User: The target is a type II toxin-antitoxin system RelE/ParE family toxin from the Terrabacteria group.

Target sequence: MSDNLYHWQFDETAEKKFAKLDQFAQRRIVRWLDERIEGSNNPRAWGRALEGKLGTLWRYRIGNYRVIADIQDGKFTVLVVKTSVRGEVYKRQ

Starting nanobody, numbered sequentially along the chain: QLQLVESGGGLVQAGGSMRLSCAASRNIGGLIMGWHRQAPGKQRELVAKIFLGLTDYADSVKGRFTISRDNTKNTVYLQMNSLKVEDTAVYYCAAIRITDDQRYWGQGTQVTVSS

Structure prediction before any mutation:
Amino acid sequence: MSDNLYHWQFDETAEKKFAKLDQFAQRRIVRWLDERIEGSNNPRAWGRALEGKLGTLWRYRIGNYRVIADIQDGKFTVLVVKTSVRGEVYKRQ
Amino acid sequence: QLQLVESGGGLVQAGGSMRLSCAASRNIGGLIMGWHRQAPGKQRELVAKIFLGLTDYADSVKGRFTISRDNTKNTVYLQMNSLKVEDTAVYYCAAIRITDDQRYWGQGTQVTVSS
Repeated sequence: MSDNLYHWQFDETAEKKFAKLDQFAQRRIVRWLDERIEGSNNPRAWGRALEGKLGTLWRYRIGNYRVIADIQDGKFTVLVVKTSVRGEVYKRQ
Repeated sequence: QLQLVESGGGLVQAGGSMRLSCAASRNIGGLIMGWHRQAPGKQRELVAKIFLGLTDYADSVKGRFTISRDNTKNTVYLQMNSLKVEDTAVYYCAAIRITDDQRYWGQGTQVTVSS
């Protein structure tokens, strides 16, 4: 394992929610993570810490999408624990 | 550049079980991954695919084969149970990268089912 190079992945719950997004959203979020987080040495160069009781988690803003991650430094892993979309939608459904 | 490395093939008796593995050289969250197979004299056919936990199987293997993955190891598995002689083929791991639809193939692993 290379020192100081982070890799992202989904946790199980986030993966299920991500699977329900449309393909444009999926491609945009994955592209952003691949370009900025995958193989980086500073996953905290982007985004901000969440405040309050969740202050150990990190938030990335990707256009109208939000990604919440648990940055696990001991494993050099950015674990995506939530994805969400501002109230737009996909649907009017 | 994405690389896919299969392992786990070999010789097995009919009715037996075997698990194939496919390790990807990067995270698999943005990949539609799957297994194809090609028997002698036949065209390559889809066996199973998985994307974000959603799976799909060829009718000929439903109930006998299970595709799964481990994101922490960037690895996809094909558990093959109740193997039949007609399952004999070279099994290829495949991936489609969702950002640009580029397809990647492993080099294949031979599965031989003897009666």

Nothing here has been assayed; all structures and effects on binding are model predictions.

What does I98V, in the binder's CDR3, do?

Reply: Predicted affinity decreases. Binder Ile98 rests against Gln26 and Val30 on a target helix and makes a backbone hydrogen bond to target Arg27. Valine is one carbon shorter and may fill that space less well, though the model cannot place this mutant with confidence. The starting sequence remains the working design.

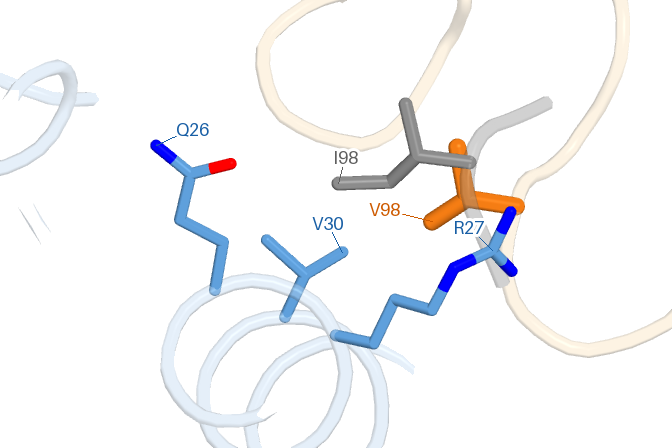
I98V beside target Gln26, Arg27 and Val30, with the old side chain in gray, the new one in orange and target residues in blue. In every panel, a dashed line is a polar contact in that particular model; only those that persist from model to model count as bonds in the text.

User: What about a larger residue there, I98W?

Reply: This mutant ranks worse and is dropped. No reliable pose emerges, so it is only an inference that the broad indole ring fits poorly where isoleucine meets the helix.

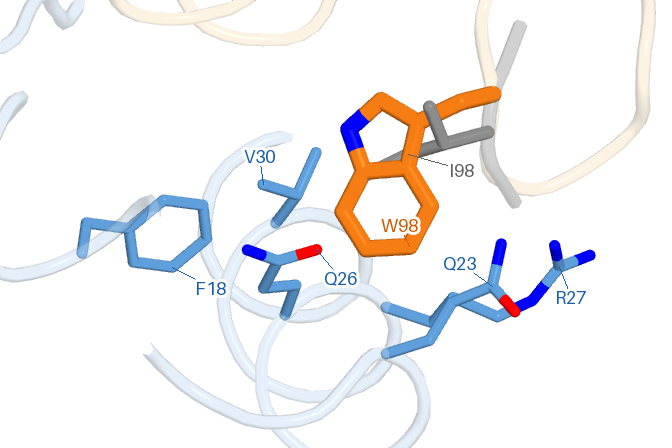
I98W with target Phe18, Gln23, Gln26, Arg27 and Val30.

User: How does L52H, in CDR2, fare?

Reply: It is predicted to be harmless, but brings no gain. Binder Leu52 lies against target Phe10, Glu15, Phe18 and Ala19. Histidine gives up Ala19 and adds a hydrogen bond to Glu15, while binder Asn27 gains one to the backbone of target Trp8. The new polar contacts may offset the lost packing. Leu52 stays.

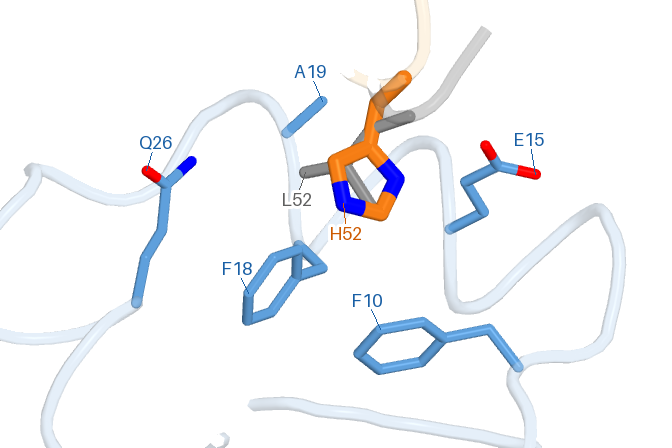
L52H among target Phe10, Glu15, Phe18, Ala19 and Gln26.

User: And T99E, in CDR3?

Reply: The substitution is predicted to be harmful. Binder Thr99 touches target Val30 and Arg31, with a backbone hydrogen bond to the latter. Glutamate might seem a good partner for that arginine, but no dependable complex is predicted. Its charge may sit badly near target Val30 and Asp34. The working design is unchanged.

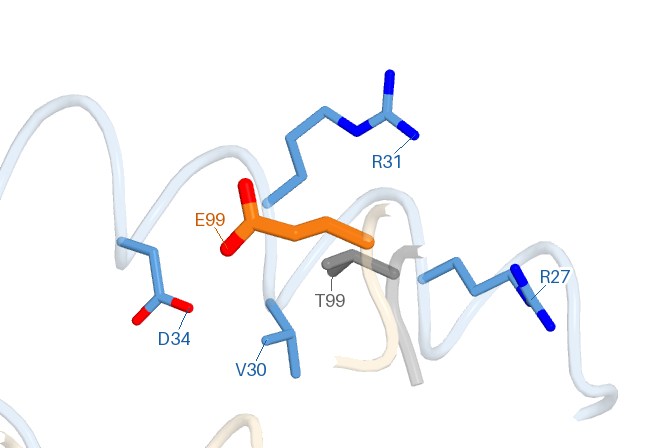
T99E with target Arg27, Val30, Arg31 and Asp34.

User: What happens with T99V/D101G?

Reply: Predicted affinity increases, and this becomes the working design. Binder Val99 keeps threonine's contacts while replacing its hydroxyl with a methyl group, which may suit target Val30. Binder Gly101 loses the salt bridge that aspartate makes with target Arg27, so that bridge appears dispensable here. Because the substitutions arrive together, neither can take the credit alone.

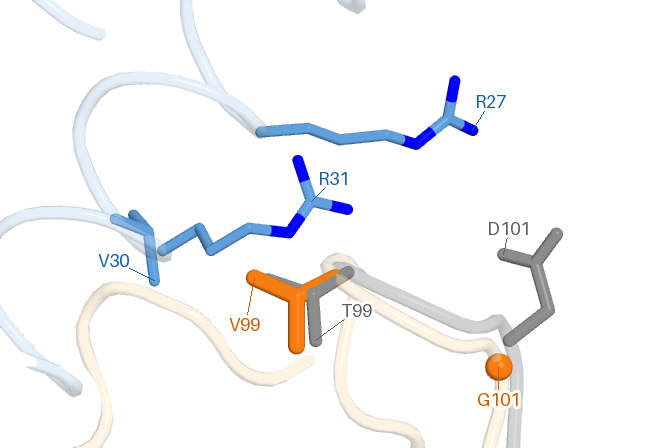
T99V/D101G near target Arg27, Val30 and Arg31.

User: What does D100N do, between those two positions?

Reply: The ranking is essentially unchanged. Neither aspartate nor asparagine at binder position 100 makes lasting contact with the target. A salt bridge appears between binder Arg97 and target Asp34, but without a net benefit, so Asp100 is retained.

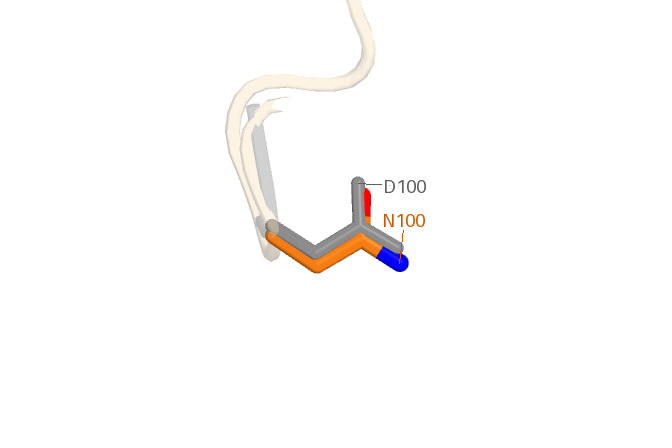
D100N, with no target residue near enough to be drawn.

User: How about N27W/L52N, across CDR1 and CDR2?

Reply: This mutant ranks far worse and is discarded. In the working design, binder Asn27 lies against Trp8 and Gln9 on a target strand, and binder Leu52 covers the largely nonpolar patch around target Phe18. The mutant has no trustworthy pose. Tryptophan could be too bulky, asparagine too polar, or both.

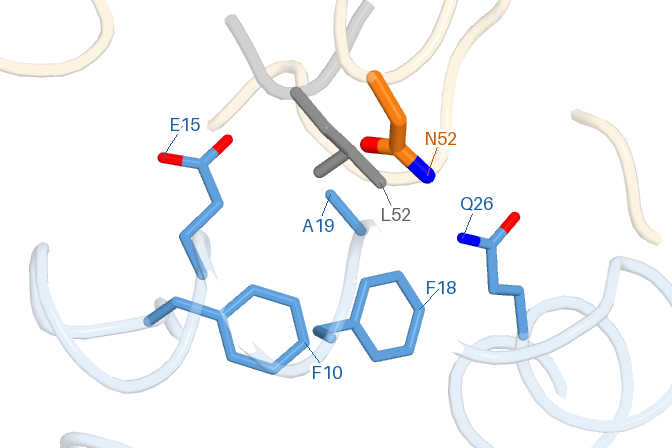
L52N with target Phe10, Glu15, Phe18, Ala19 and Gln26.

User: What does I98W do now that the binder carries Val99 and Gly101?

Reply: Predicted affinity decreases sharply. Binder Ile98 here nestles among target Gln26, Arg27 and Val30, and with tryptophan the model again finds no convincing arrangement. The neighboring substitutions do not seem to make room for the ring, and Ile98 stays.

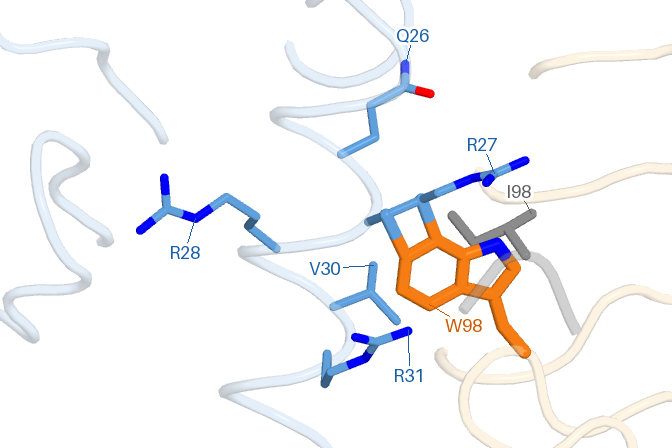
I98W beside target Gln26, Arg27, Arg28, Val30 and Arg31.

User: And V99K?

Reply: It is predicted to be very harmful and is not kept. Binder Val99 sits against target Val30 and Arg31, so lysine would bring a positive charge close to target Arg27 and Arg31. Repulsion is plausible, although the mutant's placement is too uncertain to show it.

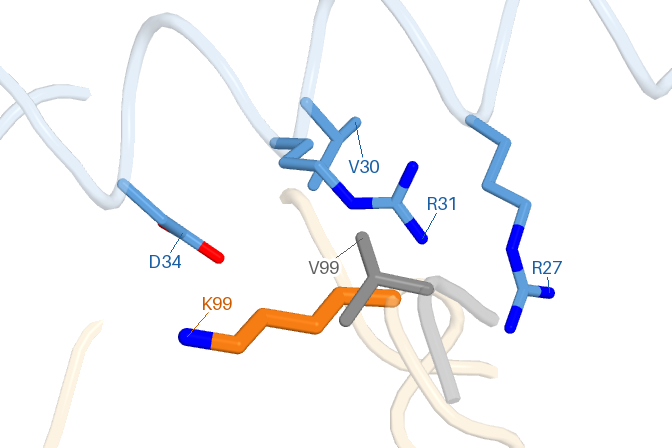
V99K with target Arg27, Val30, Arg31 and Asp34.

User: What about V99Y?

Reply: This one ranks better and becomes the working design. Binder Tyr99 still touches target Val30 and Arg31, though without valine's backbone hydrogen bond to Arg31. It also reaches target Arg27 and Asp34, hydrogen bonding to the aspartate. The ring probably offers a broad surface for the arginine side chains, while the hydroxyl suits the carboxylate. Elsewhere, binder Asn27 gains a hydrogen bond to the backbone of target Trp8, and binder Asn71 gains a backbone hydrogen bond with target Gln9.

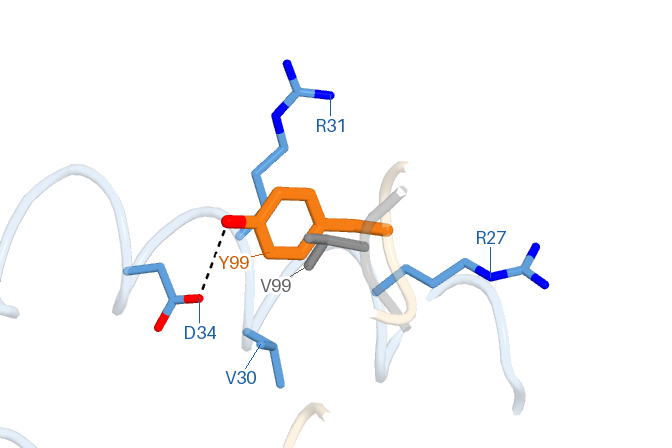
V99Y with target Arg27, Val30, Arg31 and Asp34.

User: How does G29Y/Y99Q compare?

Reply: Predicted affinity stays about level. Binder Gly29, in CDR1, only grazes the target, whereas Tyr29 lies against target Trp8, Gln9, Phe10 and Glu15 and hydrogen bonds to the Phe10 backbone. Binder Gln99 still contacts target Arg31 and bonds to Asp34, but leaves Arg27 and Val30. The bond from binder Asn71 to target Gln9 also goes. A gain at position 29 may be cancelling a loss at 99. Neither substitution is carried forward.

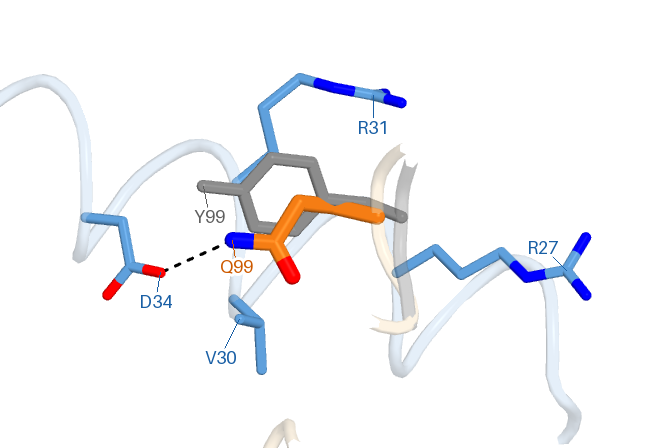
Y99Q beside target Arg27, Val30, Arg31 and Asp34.

User: What is the result of N27M/I98E?

Reply: It ranks much worse, leaving the working design as it is. The model gives no credible pose to inspect. Methionine lacks the amide with which binder Asn27 probably bonds to the backbone of target Trp8, and glutamate puts a charge where binder Ile98 meets target Val30. Either could be responsible.

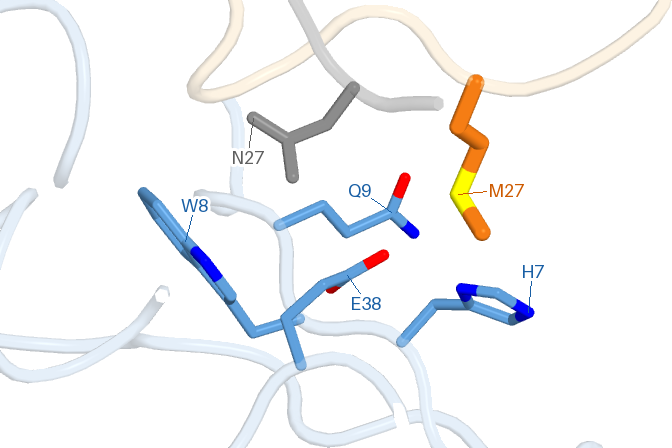
N27M near target His7, Trp8, Gln9 and Glu38.

User: And Y99T, which restores the starting residue?

Reply: Predicted affinity decreases steeply, so Tyr99 stays. Binder Thr99 resumes its original contacts with target Val30 and Arg31, but lacks tyrosine's packing against Arg27 and Asp34 and its hydrogen bond to Asp34. Binder Asn71 also loses its bond with target Gln9. This single substitution suggests that tyrosine's reach along the helix matters a great deal.

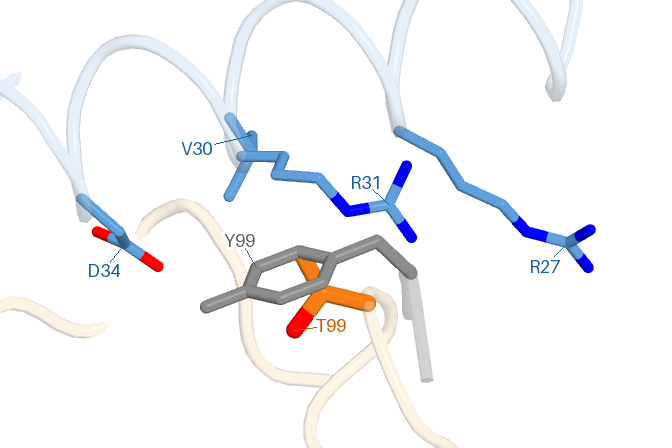
Y99T with target Arg27, Val30, Arg31 and Asp34.

User: How does I98W behave next to binder Tyr99?

Reply: It is predicted to be strongly harmful and is rejected. Isoleucine's packing against target Gln26, Arg27 and Val30, along with its backbone hydrogen bond to Arg27, gives way to a complex the model cannot resolve. A penalty that persists across backgrounds points to tryptophan itself being a poor fit.

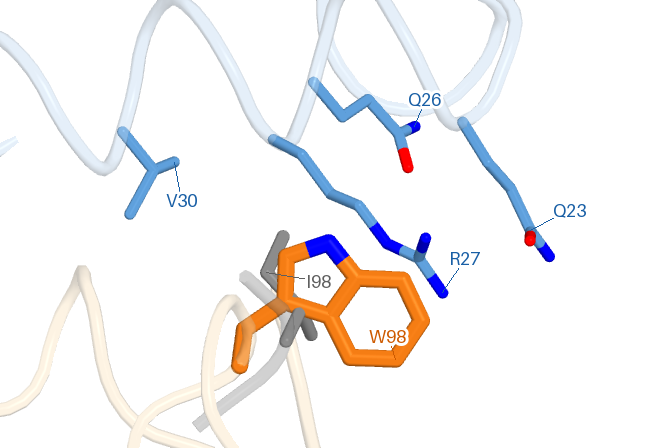
I98W beside target Gln23, Gln26, Arg27 and Val30.

User: What about N27R/I98L?

Reply: The pair ranks far worse and is set aside. Arginine replaces the compact binder Asn27 beside target Trp8, while leucine keeps isoleucine's size but branches farther from the backbone. Either change in shape might disturb the fit, but with no dependable structure and both made at once, the cause stays open.

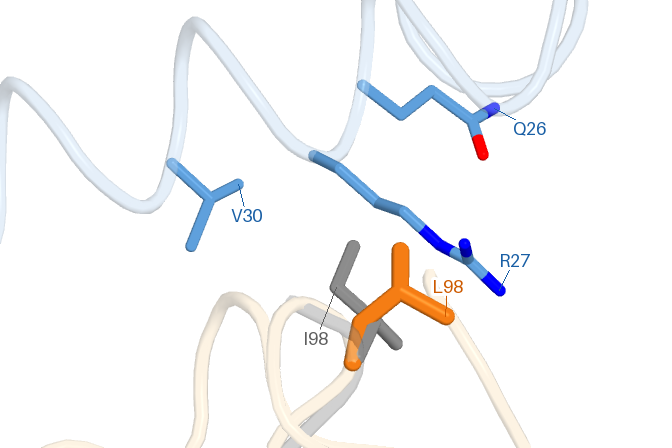
I98L with target Gln26, Arg27 and Val30.

User: What does N27V do by itself?

Reply: Predicted affinity decreases. Valine touches target Trp8 and Gln9, but the hydrogen bond from binder Asn27 to the Trp8 backbone disappears. That suggests this part of the strand is better served by a polar partner than by packing alone. Asn27 is retained.

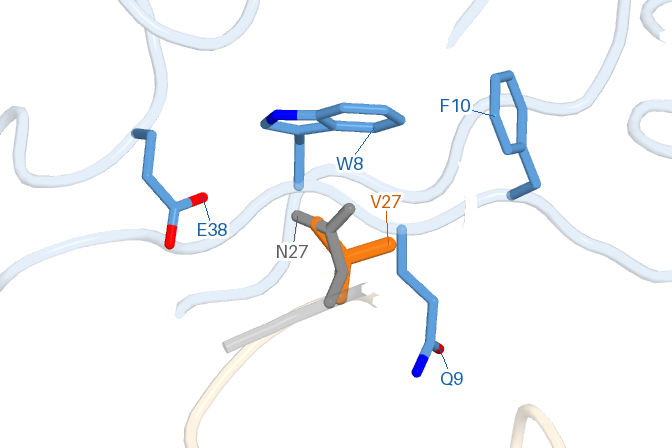
N27V near target Trp8, Gln9, Phe10 and Glu38.

User: And G29F?

Reply: This substitution is predicted to be helpful and joins the working design. Where glycine hardly reaches the surface, binder Phe29 spreads over target Trp8, Gln9, Phe10 and Glu15. The added packing seems to outweigh the loss of the backbone hydrogen bond between binder Asn71 and target Gln9. It also supports the idea that the ring in G29Y/Y99Q compensates for a loss at position 99.

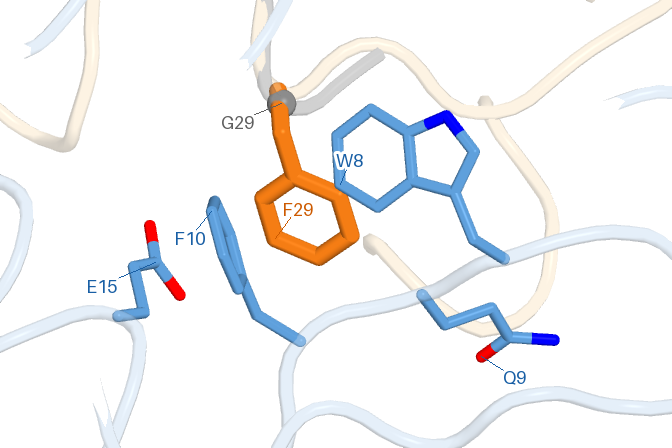
G29F with target Trp8, Gln9, Phe10 and Glu15.

User: How does I98M fare?

Reply: It ranks much worse, and Ile98 stays. Methionine still lies against target Gln26 and Arg27 and makes a backbone hydrogen bond to Arg27, but it loses target Val30. Being hydrophobic is apparently not enough here: isoleucine's branched shape may hold a contact that the flexible, unbranched chain misses.

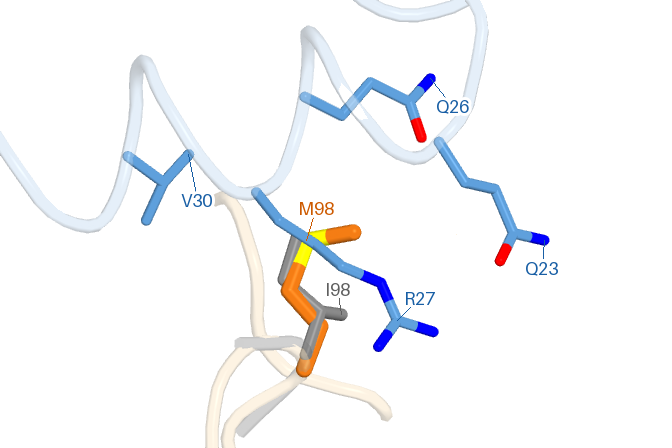
I98M beside target Gln23, Gln26, Arg27 and Val30.

User: What happens with F29N/Y99V?

Reply: Predicted affinity decreases greatly, and the mutant is not kept. Binder Asn29 touches target Trp8 and Phe10 and bonds to the Trp8 backbone, but gives up Gln9 and Glu15. Binder Val99 no longer reaches target Arg27 or Asp34. The salt bridge from binder Arg26 to target Asp34 and the hydrogen bond from binder Asn71 to target Glu15 also vanish. New contacts, from binder Asn27 to target Glu38 and binder Leu52 to target Phe10, do not make up the difference. Losing both rings probably costs too much packing, though their shares cannot be separated here.

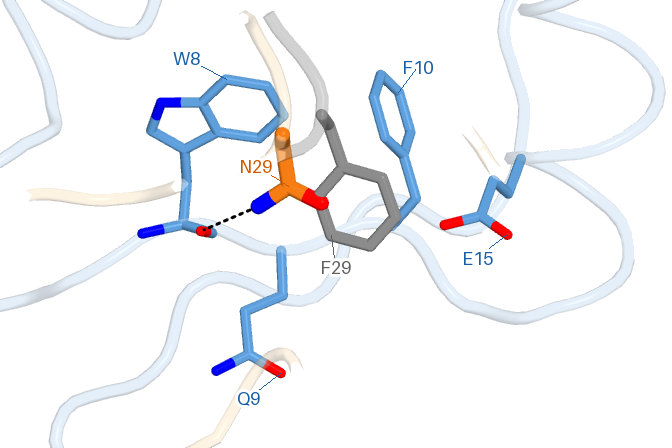
F29N with target Trp8, Gln9, Phe10 and Glu15.

User: Which design comes out best overall?

Reply: The one carrying G29F/T99Y/D101G relative to the start. It ranks far better than the starting nanobody, and its interface is predicted with confidence.

Final sequence: QLQLVESGGGLVQAGGSMRLSCAASRNIFGLIMGWHRQAPGKQRELVAKIFLGLTDYADSVKGRFTISRDNTKNTVYLQMNSLKVEDTAVYYCAAIRIYDGQRYWGQGTQVTVSS

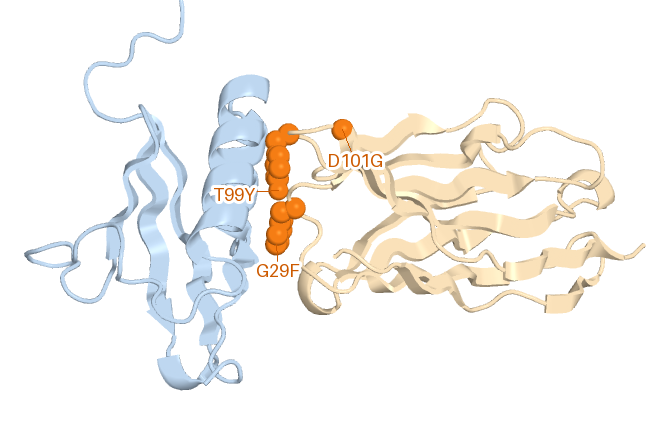
The whole final complex, with the target in pale blue, the binder in pale orange and the side chains that differ from the start as orange spheres.

User: What does this target want from a binder?

Reply: The predictions favor aromatic rings at binder positions 29 and 99, with isoleucine at 98. Phe29 covers the target strand from Trp8 to Phe10, along with Glu15. Tyr99 spans the target helix from Arg27 to Asp34 and hydrogen bonds to the aspartate. Ile98 fits against target Gln26, Arg27 and Val30, and valine, methionine and tryptophan all rank below it.

Around these, the predictions favor binder Asn27 as a small polar partner for the backbone of target Trp8, and accept leucine or histidine at binder position 52, against target Phe18. The modelled interface also pairs binder Arg26 with target Asp34, and binder framework residues Arg69 and Asn71 with target Glu15, although no substitution tests them. Negative charges at binder positions 100 and 101 appear unnecessary.

The changes to avoid, according to the predictions, are reshaping position 98, putting glutamate or lysine at 99, trading Tyr99 for a small side chain, and giving up the hydrogen-bonding amide at binder position 27.